Recognition of GrdX by an antibody Fv

The site on the GrdX protein poses a problem of mixed chemistry. Aromatic rings and a proline offer nonpolar surface, while the surrounding loops present carboxylates, arginines and peptide groups that are costly to strip of water. A binder has to cover the nonpolar parts and supply hydrogen-bond partners for any polar groups it buries along the way.

The target sequence is: MLEGGVPVGLFPFFYVCITNNKDLAECVDDPRLVEGSAISVLTIARDMVHQGWKLVASPLYGNFKPAQQPYRTLILSRRDENTQISADSYSLELIESAMNIFRECEIKRIPGDMPDQIDSDYKYVDFALMEDTLRECGILRCDLHRCTRG

The starting Fv is: VH: EVQLLESGGGVVQPGGSLRLSCAASGFTLGFYKMNWVRQAPGRGLEWVSAIYGISGLTYYADSVKGRFTISRDNSKNTLYLQMNSLRAEDTAVYYCAKDEILESPPGRRTTIAYWGQGTLVTVSS VL: DIVMTQSPLSLPVTPGEPASISCRSSQSLQLSKNNDMLDWYLQKPGQSPQLLIYLASNRYSGVPDRFSGSGSGTDFTLKISRVEAEDVGVYYCMQSYKYAATFGQGTRLEIK

Here is the predicted structure of the unmutated complex.
Amino acid sequence: MLEGGVPVGLFPFFYVCITNNKDLAECVDDPRLVEGSAISVLTIARDMVHQGWKLVASPLYGNFKPAQQPYRTLILSRRDENTQISADSYSLELIESAMNIFRECEIKRIPGDMPDQIDSDYKYVDFALMEDTLRECGILRCDLHRCTRG
Amino acid sequence: EVQLLESGGGVVQPGGSLRLSCAASGFTLGFYKMNWVRQAPGRGLEWVSAIYGISGLTYYADSVKGRFTISRDNSKNTLYLQMNSLRAEDTAVYYCAKDEILESPPGRRTTIAYWGQGTLVTVSS
Amino acid sequence: DIVMTQSPLSLPVTPGEPASISCRSSQSLQLSKNNDMLDWYLQKPGQSPQLLIYLASNRYSGVPDRFSGSGSGTDFTLKISRVEAEDVGVYYCMQSYKYAATFGQGTRLEIK
């Protein structure tokens, strides 16, 4: 039994955050920063699910239509380093569904190709939507103001 | 049992290069944040560099940035520090260090918990 | 970089007496309530450093309960309730809030 009373093996031991949001990546431990679109983020996450990782939360989050938010952040977890590699089918279904939605949508905003204030707003909103999940996973390094105003 | 064994230290002239190795056993290196920390003779501890386990993202102290490169070979379970353009102030014992994932509900944190024995690098004419 | 300042730098102690070491950071290390990114290490003579306290107040596995950490924000304290001969060495605080990670200058604890 680890300190704090949590039984070994009940919670994922490892977390990774995959994101194309540079401001968010500066606020988390072990970030996988991806150059490019939300599709690129989803593709890398899918590859990691094939390596034994599982989604922590839905890849389709927030109130915005997928094609209107240029930034995407996924958190994957793995129970321990000895877990047999077996792709989680539910995670794959969610990622593939999200990828299809993004492929079928007309992309209106892409990272870095918009006025600075609008780009900053999109990065802020993405972080704000993920902040509680990042904190609950224990991978949040610093508060938003210190990381994003920097 | 976690074990870290540094090697590759020695005497080198200013401007020279040296590559340190850290052989790890008792854990899978590619899952954990690994660090290099140095200690000049008679002086305190100085963090030098780290590499994240999953992402492989690297960080460096300003004093070594552009000159040192942290890397690893997960198939050999080995961490490396390539040191170029060495200066007298780089003289130190270099420690390989592994983070531990520490839980304190509702939080968790990773911090340095395991240290090797160190390897001495001396930069001298 | 975040500057970590320890005091005292030298601490002679009579065996069985308490000891207290202060660490101050140039900026807050608090990520959230009760979640400060401050760790304490002991380096005994001729040995590698060892972790004592993490997240300001949590004892690492195997550390005797005579060691305790406290503080928040910018001011932190390591206390030893009754110093023993094996506690001799240099004590370092370290912040892991922001890269580059930084250590205090160290406090040398000695038996007088």

All structures and binding effects described here are computed estimates, untested by experiment. Numbering runs sequentially along each chain and follows no antibody scheme. Binder residues are marked VH or VL, and unmarked residues belong to the target. Each round modifies the running best, which at first is the starting Fv.

Round 1. With VL S32Q, the predicted affinity for the target falls. The serine, in CDR-L1, has no steady contact with GrdX, and the glutamine variant cannot be placed on the target with confidence. No lost contact explains the result. The starting design is kept.

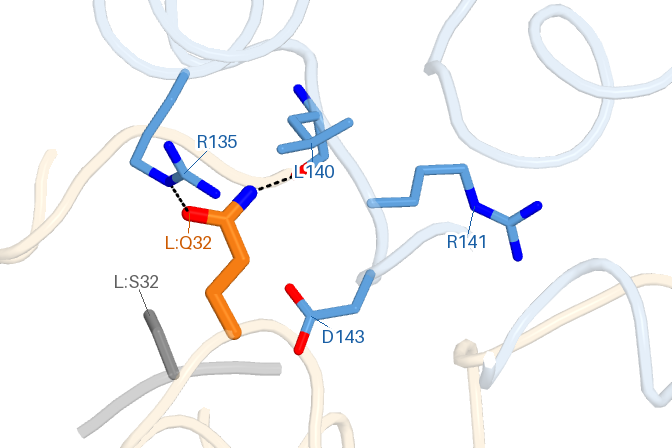
VL S32Q, with the old side chain in gray, the new one in orange and target residues R135, L140, R141 and D143 in blue. Dashes in these pictures mark polar contacts in a single prediction; some don't hold up in repeat predictions, and the text doesn't count them.

Round 2. What VH E103R does to modelled binding is essentially nothing. The CDR-H3 glutamate only grazes V6, whereas the arginine forms a main-chain hydrogen bond with the G9 backbone in a shifted pose. New contacts reach L10, F11 and E81, but hydrogen bonds to D29 and the backbones of P31 and F13 disappear. Gains and losses seem to cancel, and the replacement is set aside.

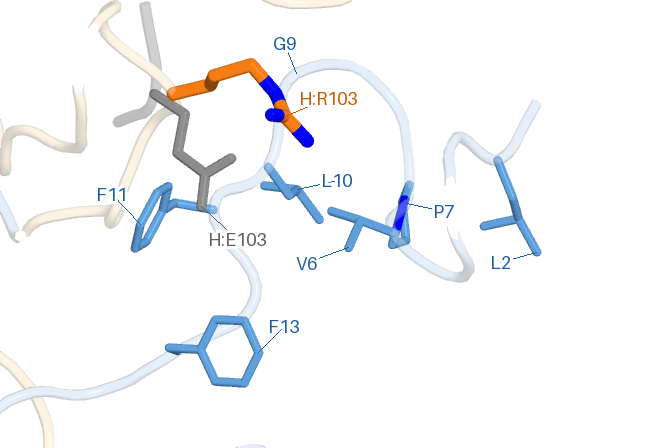
VH E103R with target residues including V6, G9, L10, F11 and F13.

Round 3. The VH L57M variant, modelled in complex with the target, is seemingly a stronger binder. Leucine and methionine at this CDR-H2 position both rest against P31, so the partner is unchanged. The flexible, unbranched methionine may fit the proline ring more closely, although the contacts alone do not show this. VH L57M is carried forward.

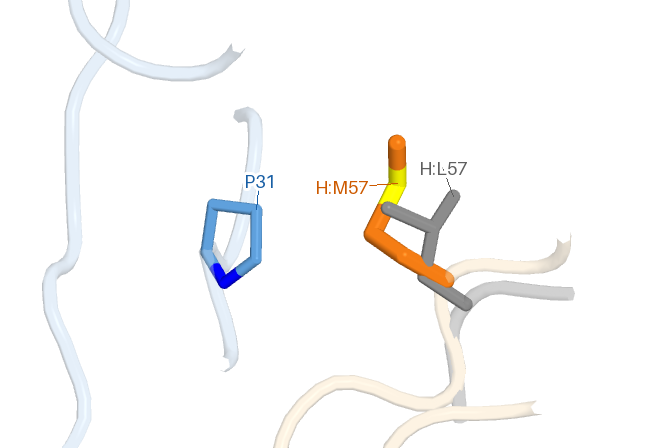
VH L57M beside target P31.

Round 4. Where VL Y97N is made, predicted affinity drops sharply. The CDR-L3 tyrosine lies against C142 and R146, hydrogen-bonds to R146 and binds R141 through its backbone. The asparagine variant has no reliable pose. In this background, a small amide apparently cannot make up for the ring and its hydroxyl, and the running best stands.

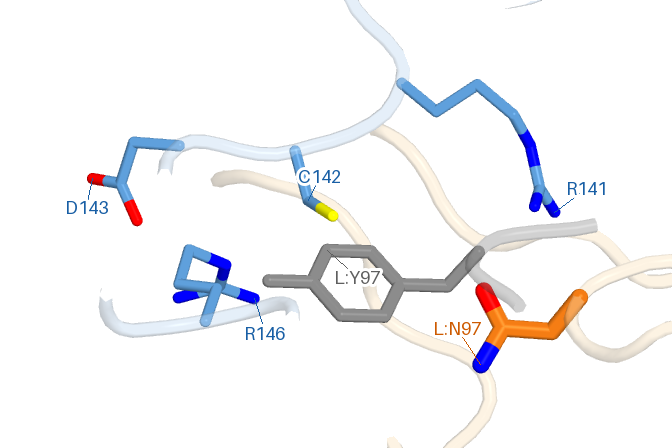
VL Y97N with target R141, C142, D143 and R146.

Round 5. The VH Y52D + VL K98R variant is expected to show much weaker binding than the running best. VH Y52, in CDR-H2, covers D29, D30 and P31 and hydrogen-bonds to D29, while VL K98 merely brushes R141 and R146. The variant's placement is uncertain, and it is discarded. Bringing a carboxylate up to the target's aspartates is a plausible cause, but the two replacements are not tested separately.

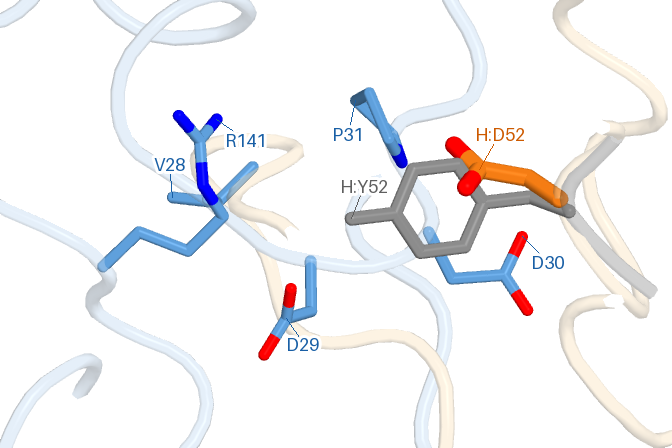
VH Y52D, laid onto the earlier design's pose, with target V28, D29, D30, P31 and R141.

Round 6. With VH G53S + VH Y59F + VL L31I, computed affinity falls steeply. VH G53 and VH Y59 have only glancing contact with D30 and P31, respectively, whereas VL L31 nestles against L140, R141 and C142. No dependable complex emerges, and none of the replacements is kept. Losing glycine's backbone freedom or moving leucine's branch point could each disturb the fit, however conservative the changes look.

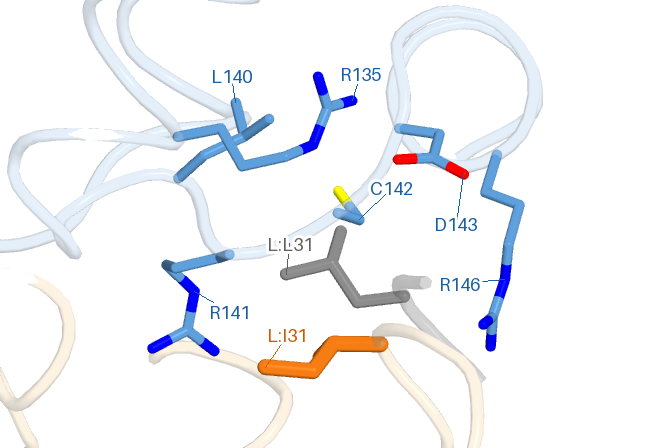
VL L31I with target residues including L140, R141 and C142.

Round 7. What VH Y32V + VH G53S + VH I101M does to predicted binding is reduce it greatly. VH Y32 of CDR-H1 and VH I101 of CDR-H3 both press on F14, and the tyrosine also hydrogen-bonds to E81. VH G53 sits at the fringe of D30. The variant finds no convincing pose and is dropped. A disrupted enclosure of F14 may be responsible, though the glycine replacement could also contribute.

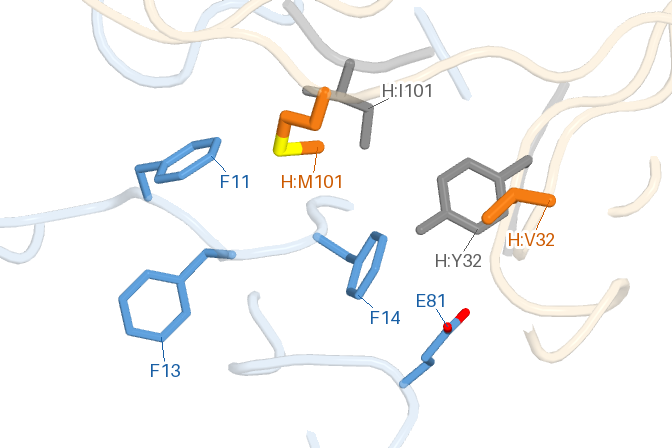
VH Y32V + VH I101M with target F11, F13, F14 and E81.

Round 8. The VH G56A + VH I101T + VL S28G variant is, as modelled, a far weaker binder. VH G56 and VL S28 scarcely reach D30 and R146, respectively, so the main contact at stake is that of VH I101 with F14. Threonine would offer the ring less nonpolar surface, but with no trustworthy pose and three simultaneous changes this remains conjecture. The running best is unchanged.

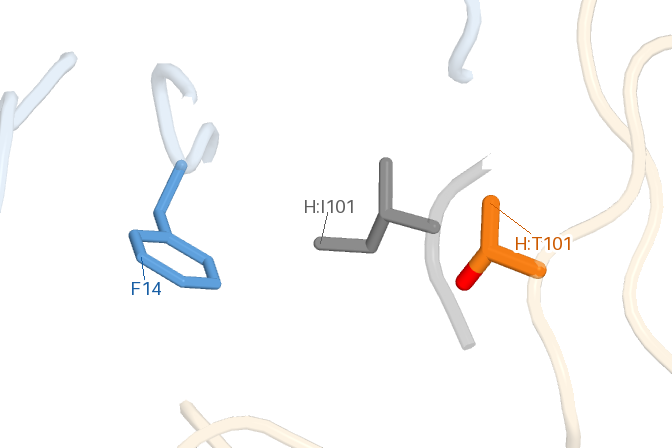
VH I101T beside target F14.

Round 9. Where VL S32Q is made again, now alongside VH M57, predicted affinity slips a long way. The serine makes only marginal contact with R135, and the glutamine variant again lacks a well-defined pose. So light a contact does not account for so large a loss. The replacement is not adopted.

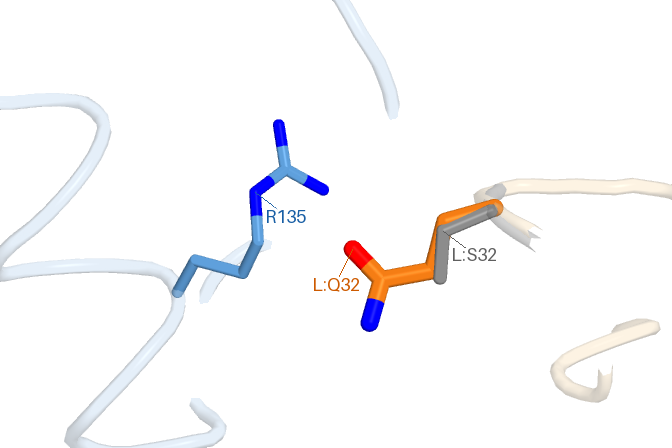
VL S32Q, laid onto the earlier design's pose, near target R135.

Round 10. The VH Y52S variant is predicted to bind far more weakly than the running best. It yields no reliable complex and is rejected. Serine retains a hydroxyl but lacks the ring that spans D29, D30 and P31 and positions the hydrogen bond to D29. Because the replacement is made alone, it suggests that this version of the interface depends on the tyrosine's surface or reach.

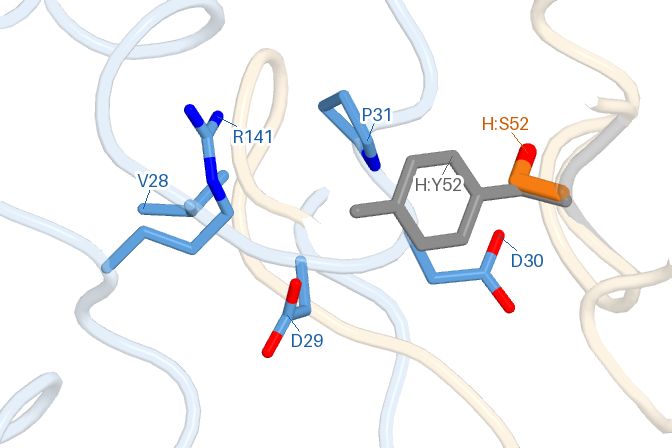
VH Y52S, laid onto the earlier design's pose, with target V28, D29, D30, P31 and R141.

Round 11. With VH F31L + VH S104T + VH R109Q, modelled affinity falls markedly. Leucine at VH 31 keeps the phenylalanine's contacts with F14 and E81 but loses R78. Glutamine at VH 109 gives up the arginine's hydrogen bond to the G138 backbone and only skims D29 and L140. Neither residue at VH 104 engages the target steadily. The losses apparently outweigh a new bond from the VL S96 backbone to R141, and the variant is left behind.

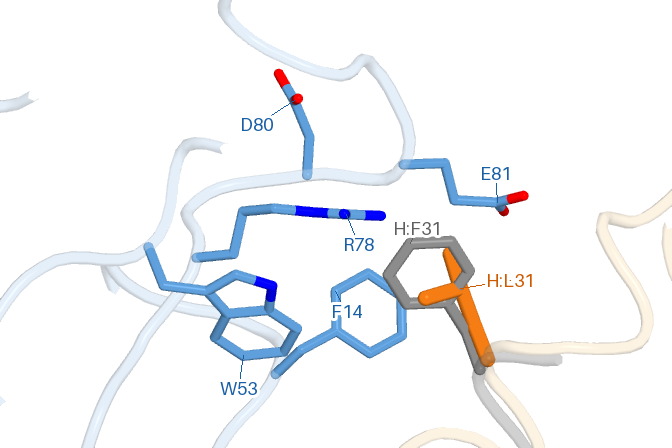
VH F31L with target F14, W53, R78, D80 and E81.

Round 12. What VH S55G + VH E103R + VL Y99H does to predicted binding is improve it. The tyrosine at VL 99 simply leans on R141. Histidine keeps that contact, adds packing with E26 and P31, and hydrogen-bonds to the backbones of A25 and V28, a role that suits its ring nitrogens. At VH 103, a faint contact with F11 gives way to a hydrogen bond from arginine to the P12 backbone. Glycine at VH 55 sheds the serine's side-chain contacts with D30, P31 and R32 but preserves the main-chain bond to D30. The backbones of VL S96 and VL K98 also engage R141. Although the histidine gains the most, its contribution is not isolated. All three replacements are carried forward.

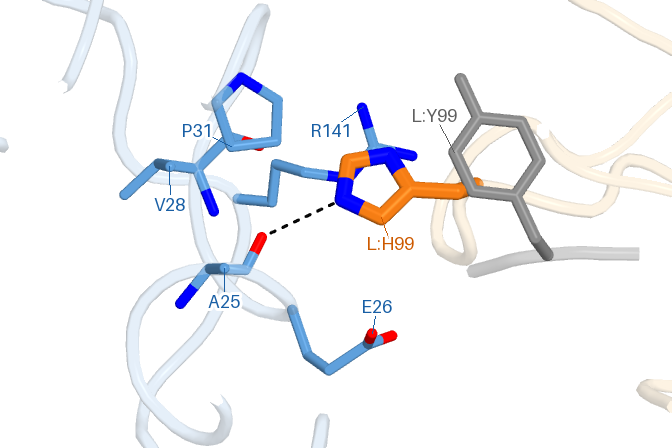
VL Y99H, with the earlier binder laid onto the variant's pose, among target A25, E26, V28, P31 and R141.

Round 13. The VH F31L + VH Y52Q + VL S96G variant, modelled with the target, appears to be a much weaker binder. Beforehand, VH F31 contacts F14, R78 and E81, VH Y52 covers D29 to P31, and the VL S96 backbone binds R141. Afterwards the binder cannot be positioned reliably. Removing aromatic surface from two patches may be too costly, and glycine might also loosen CDR-L3. The running best is retained.

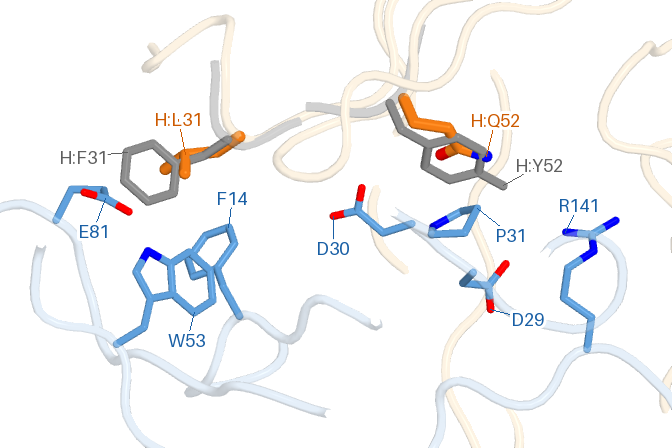
VH F31L + VH Y52Q with target residues including F14, D29, D30, P31 and E81.

Round 14. Where VH F31L + VH Y52I + VL H99N is made, computed affinity drops heavily. The same aromatic rings are removed, now together with the histidine that bonds to the A25 and V28 backbones. There is no credible pose to show what the new residues do, so the loss cannot be apportioned. The variant is discarded.

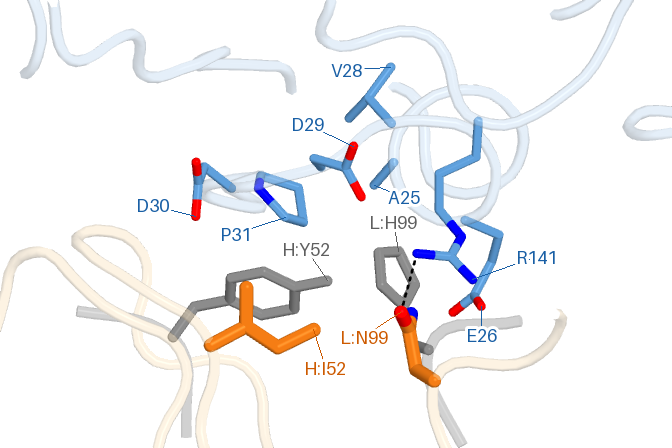
VH Y52I + VL H99N with target residues including A25, V28, D29, P31 and R141.

Round 15. The VH Y52S + VL L31K variant is expected to show binding on par with the running best. Serine exchanges the tyrosine's packing for a hydrogen bond to D30, which the VH G53 backbone now binds too. Lysine keeps the leucine's contact with R141 but not with L140 or C142. Also lost are the packing of VH I54 on D30 and the hydrogen bonds from VH R109 to G138 and from VL Y97 to R146. The contacts do not readily explain the contrast with round 10, and either the lysine or the replacements of round 12 may make the tyrosine dispensable. Neither change is kept.

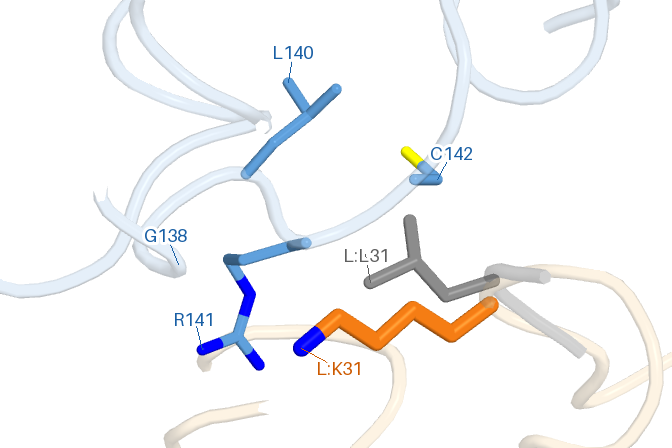
VL L31K with target G138, L140, R141 and C142.

Round 16. With VL S32Q + VL Y97N, predicted affinity rises. Asparagine gives up the tyrosine's hold on R146, but retains the C142 packing and the main-chain bond to R141 while adding a side-chain hydrogen bond to the R141 backbone. Glutamine just reaches R135, where serine has no steady partner. Elsewhere, the VL L31 backbone gains a bond to R135, the VH T28 backbone loses its bond to E81, and VH K33 comes close to the like-charged R141. Each replacement is harmful alone in earlier designs, so the gain may depend on their pairing, on the changes of round 12, or on both. The pair is carried forward.

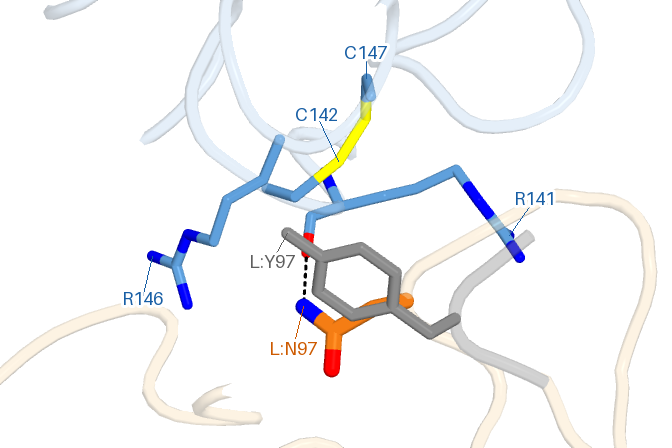
VL Y97N with target R141, C142, R146 and C147.

The best design overall carries VH S55G + VH L57M + VH E103R + VL S32Q + VL Y97N + VL Y99H. It is predicted to bind far better than the starting Fv, and its interface is modelled with confidence.

Its sequence is: VH: EVQLLESGGGVVQPGGSLRLSCAASGFTLGFYKMNWVRQAPGRGLEWVSAIYGIGGMTYYADSVKGRFTISRDNSKNTLYLQMNSLRAEDTAVYYCAKDEILRSPPGRRTTIAYWGQGTLVTVSS VL: DIVMTQSPLSLPVTPGEPASISCRSSQSLQLQKNNDMLDWYLQKPGQSPQLLIYLASNRYSGVPDRFSGSGSGTDFTLKISRVEAEDVGVYYCMQSNKHAATFGQGTRLEIK

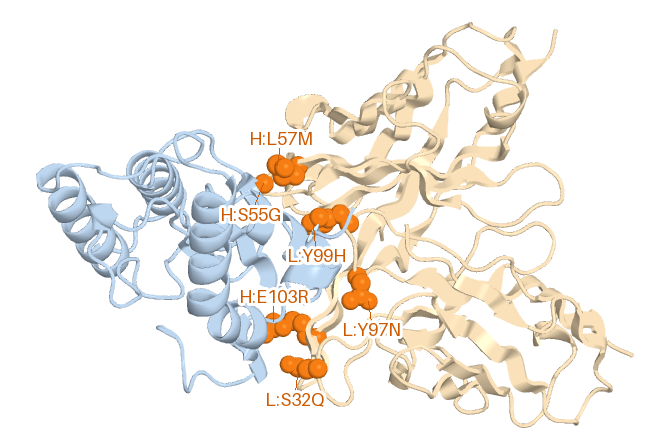
The whole final complex, with the target in pale blue, the binder in pale orange and the side chains that differ from the start as orange spheres.

Around the target's F13 and F14, the predictions favor large nonpolar side chains: aromatic rings at VH 31 and VH 32 and isoleucine at VH 101. At the edges of this patch, VH T28 and VH Y32 hydrogen-bond to E81, and VH R108 to the F13 backbone. Every variant that alters the nonpolar trio fares much worse, although each also contains other replacements.

Along D29 to P31, the predictions favor methionine at VH 57 against P31 and L33. Beside it, VH I54 covers V16 and W53, and the CDR-H2 backbone binds D30. Tyrosine is the safest choice at VH 52. Serine is tolerated there in only one combination, and an acidic residue is probably best avoided.

Around R141, the modelled interface pairs leucine at VL 31 with compact hydrogen-bonding side chains in CDR-L3. Asparagine at VL 97 and histidine at VL 99 both reach the target's backbone, while the loop's own main chain holds R141. The asparagine is favored only in a design that also has glutamine at VL 32 and the replacements of round 12, so the predictions support keeping these together and argue against transferring either amide alone.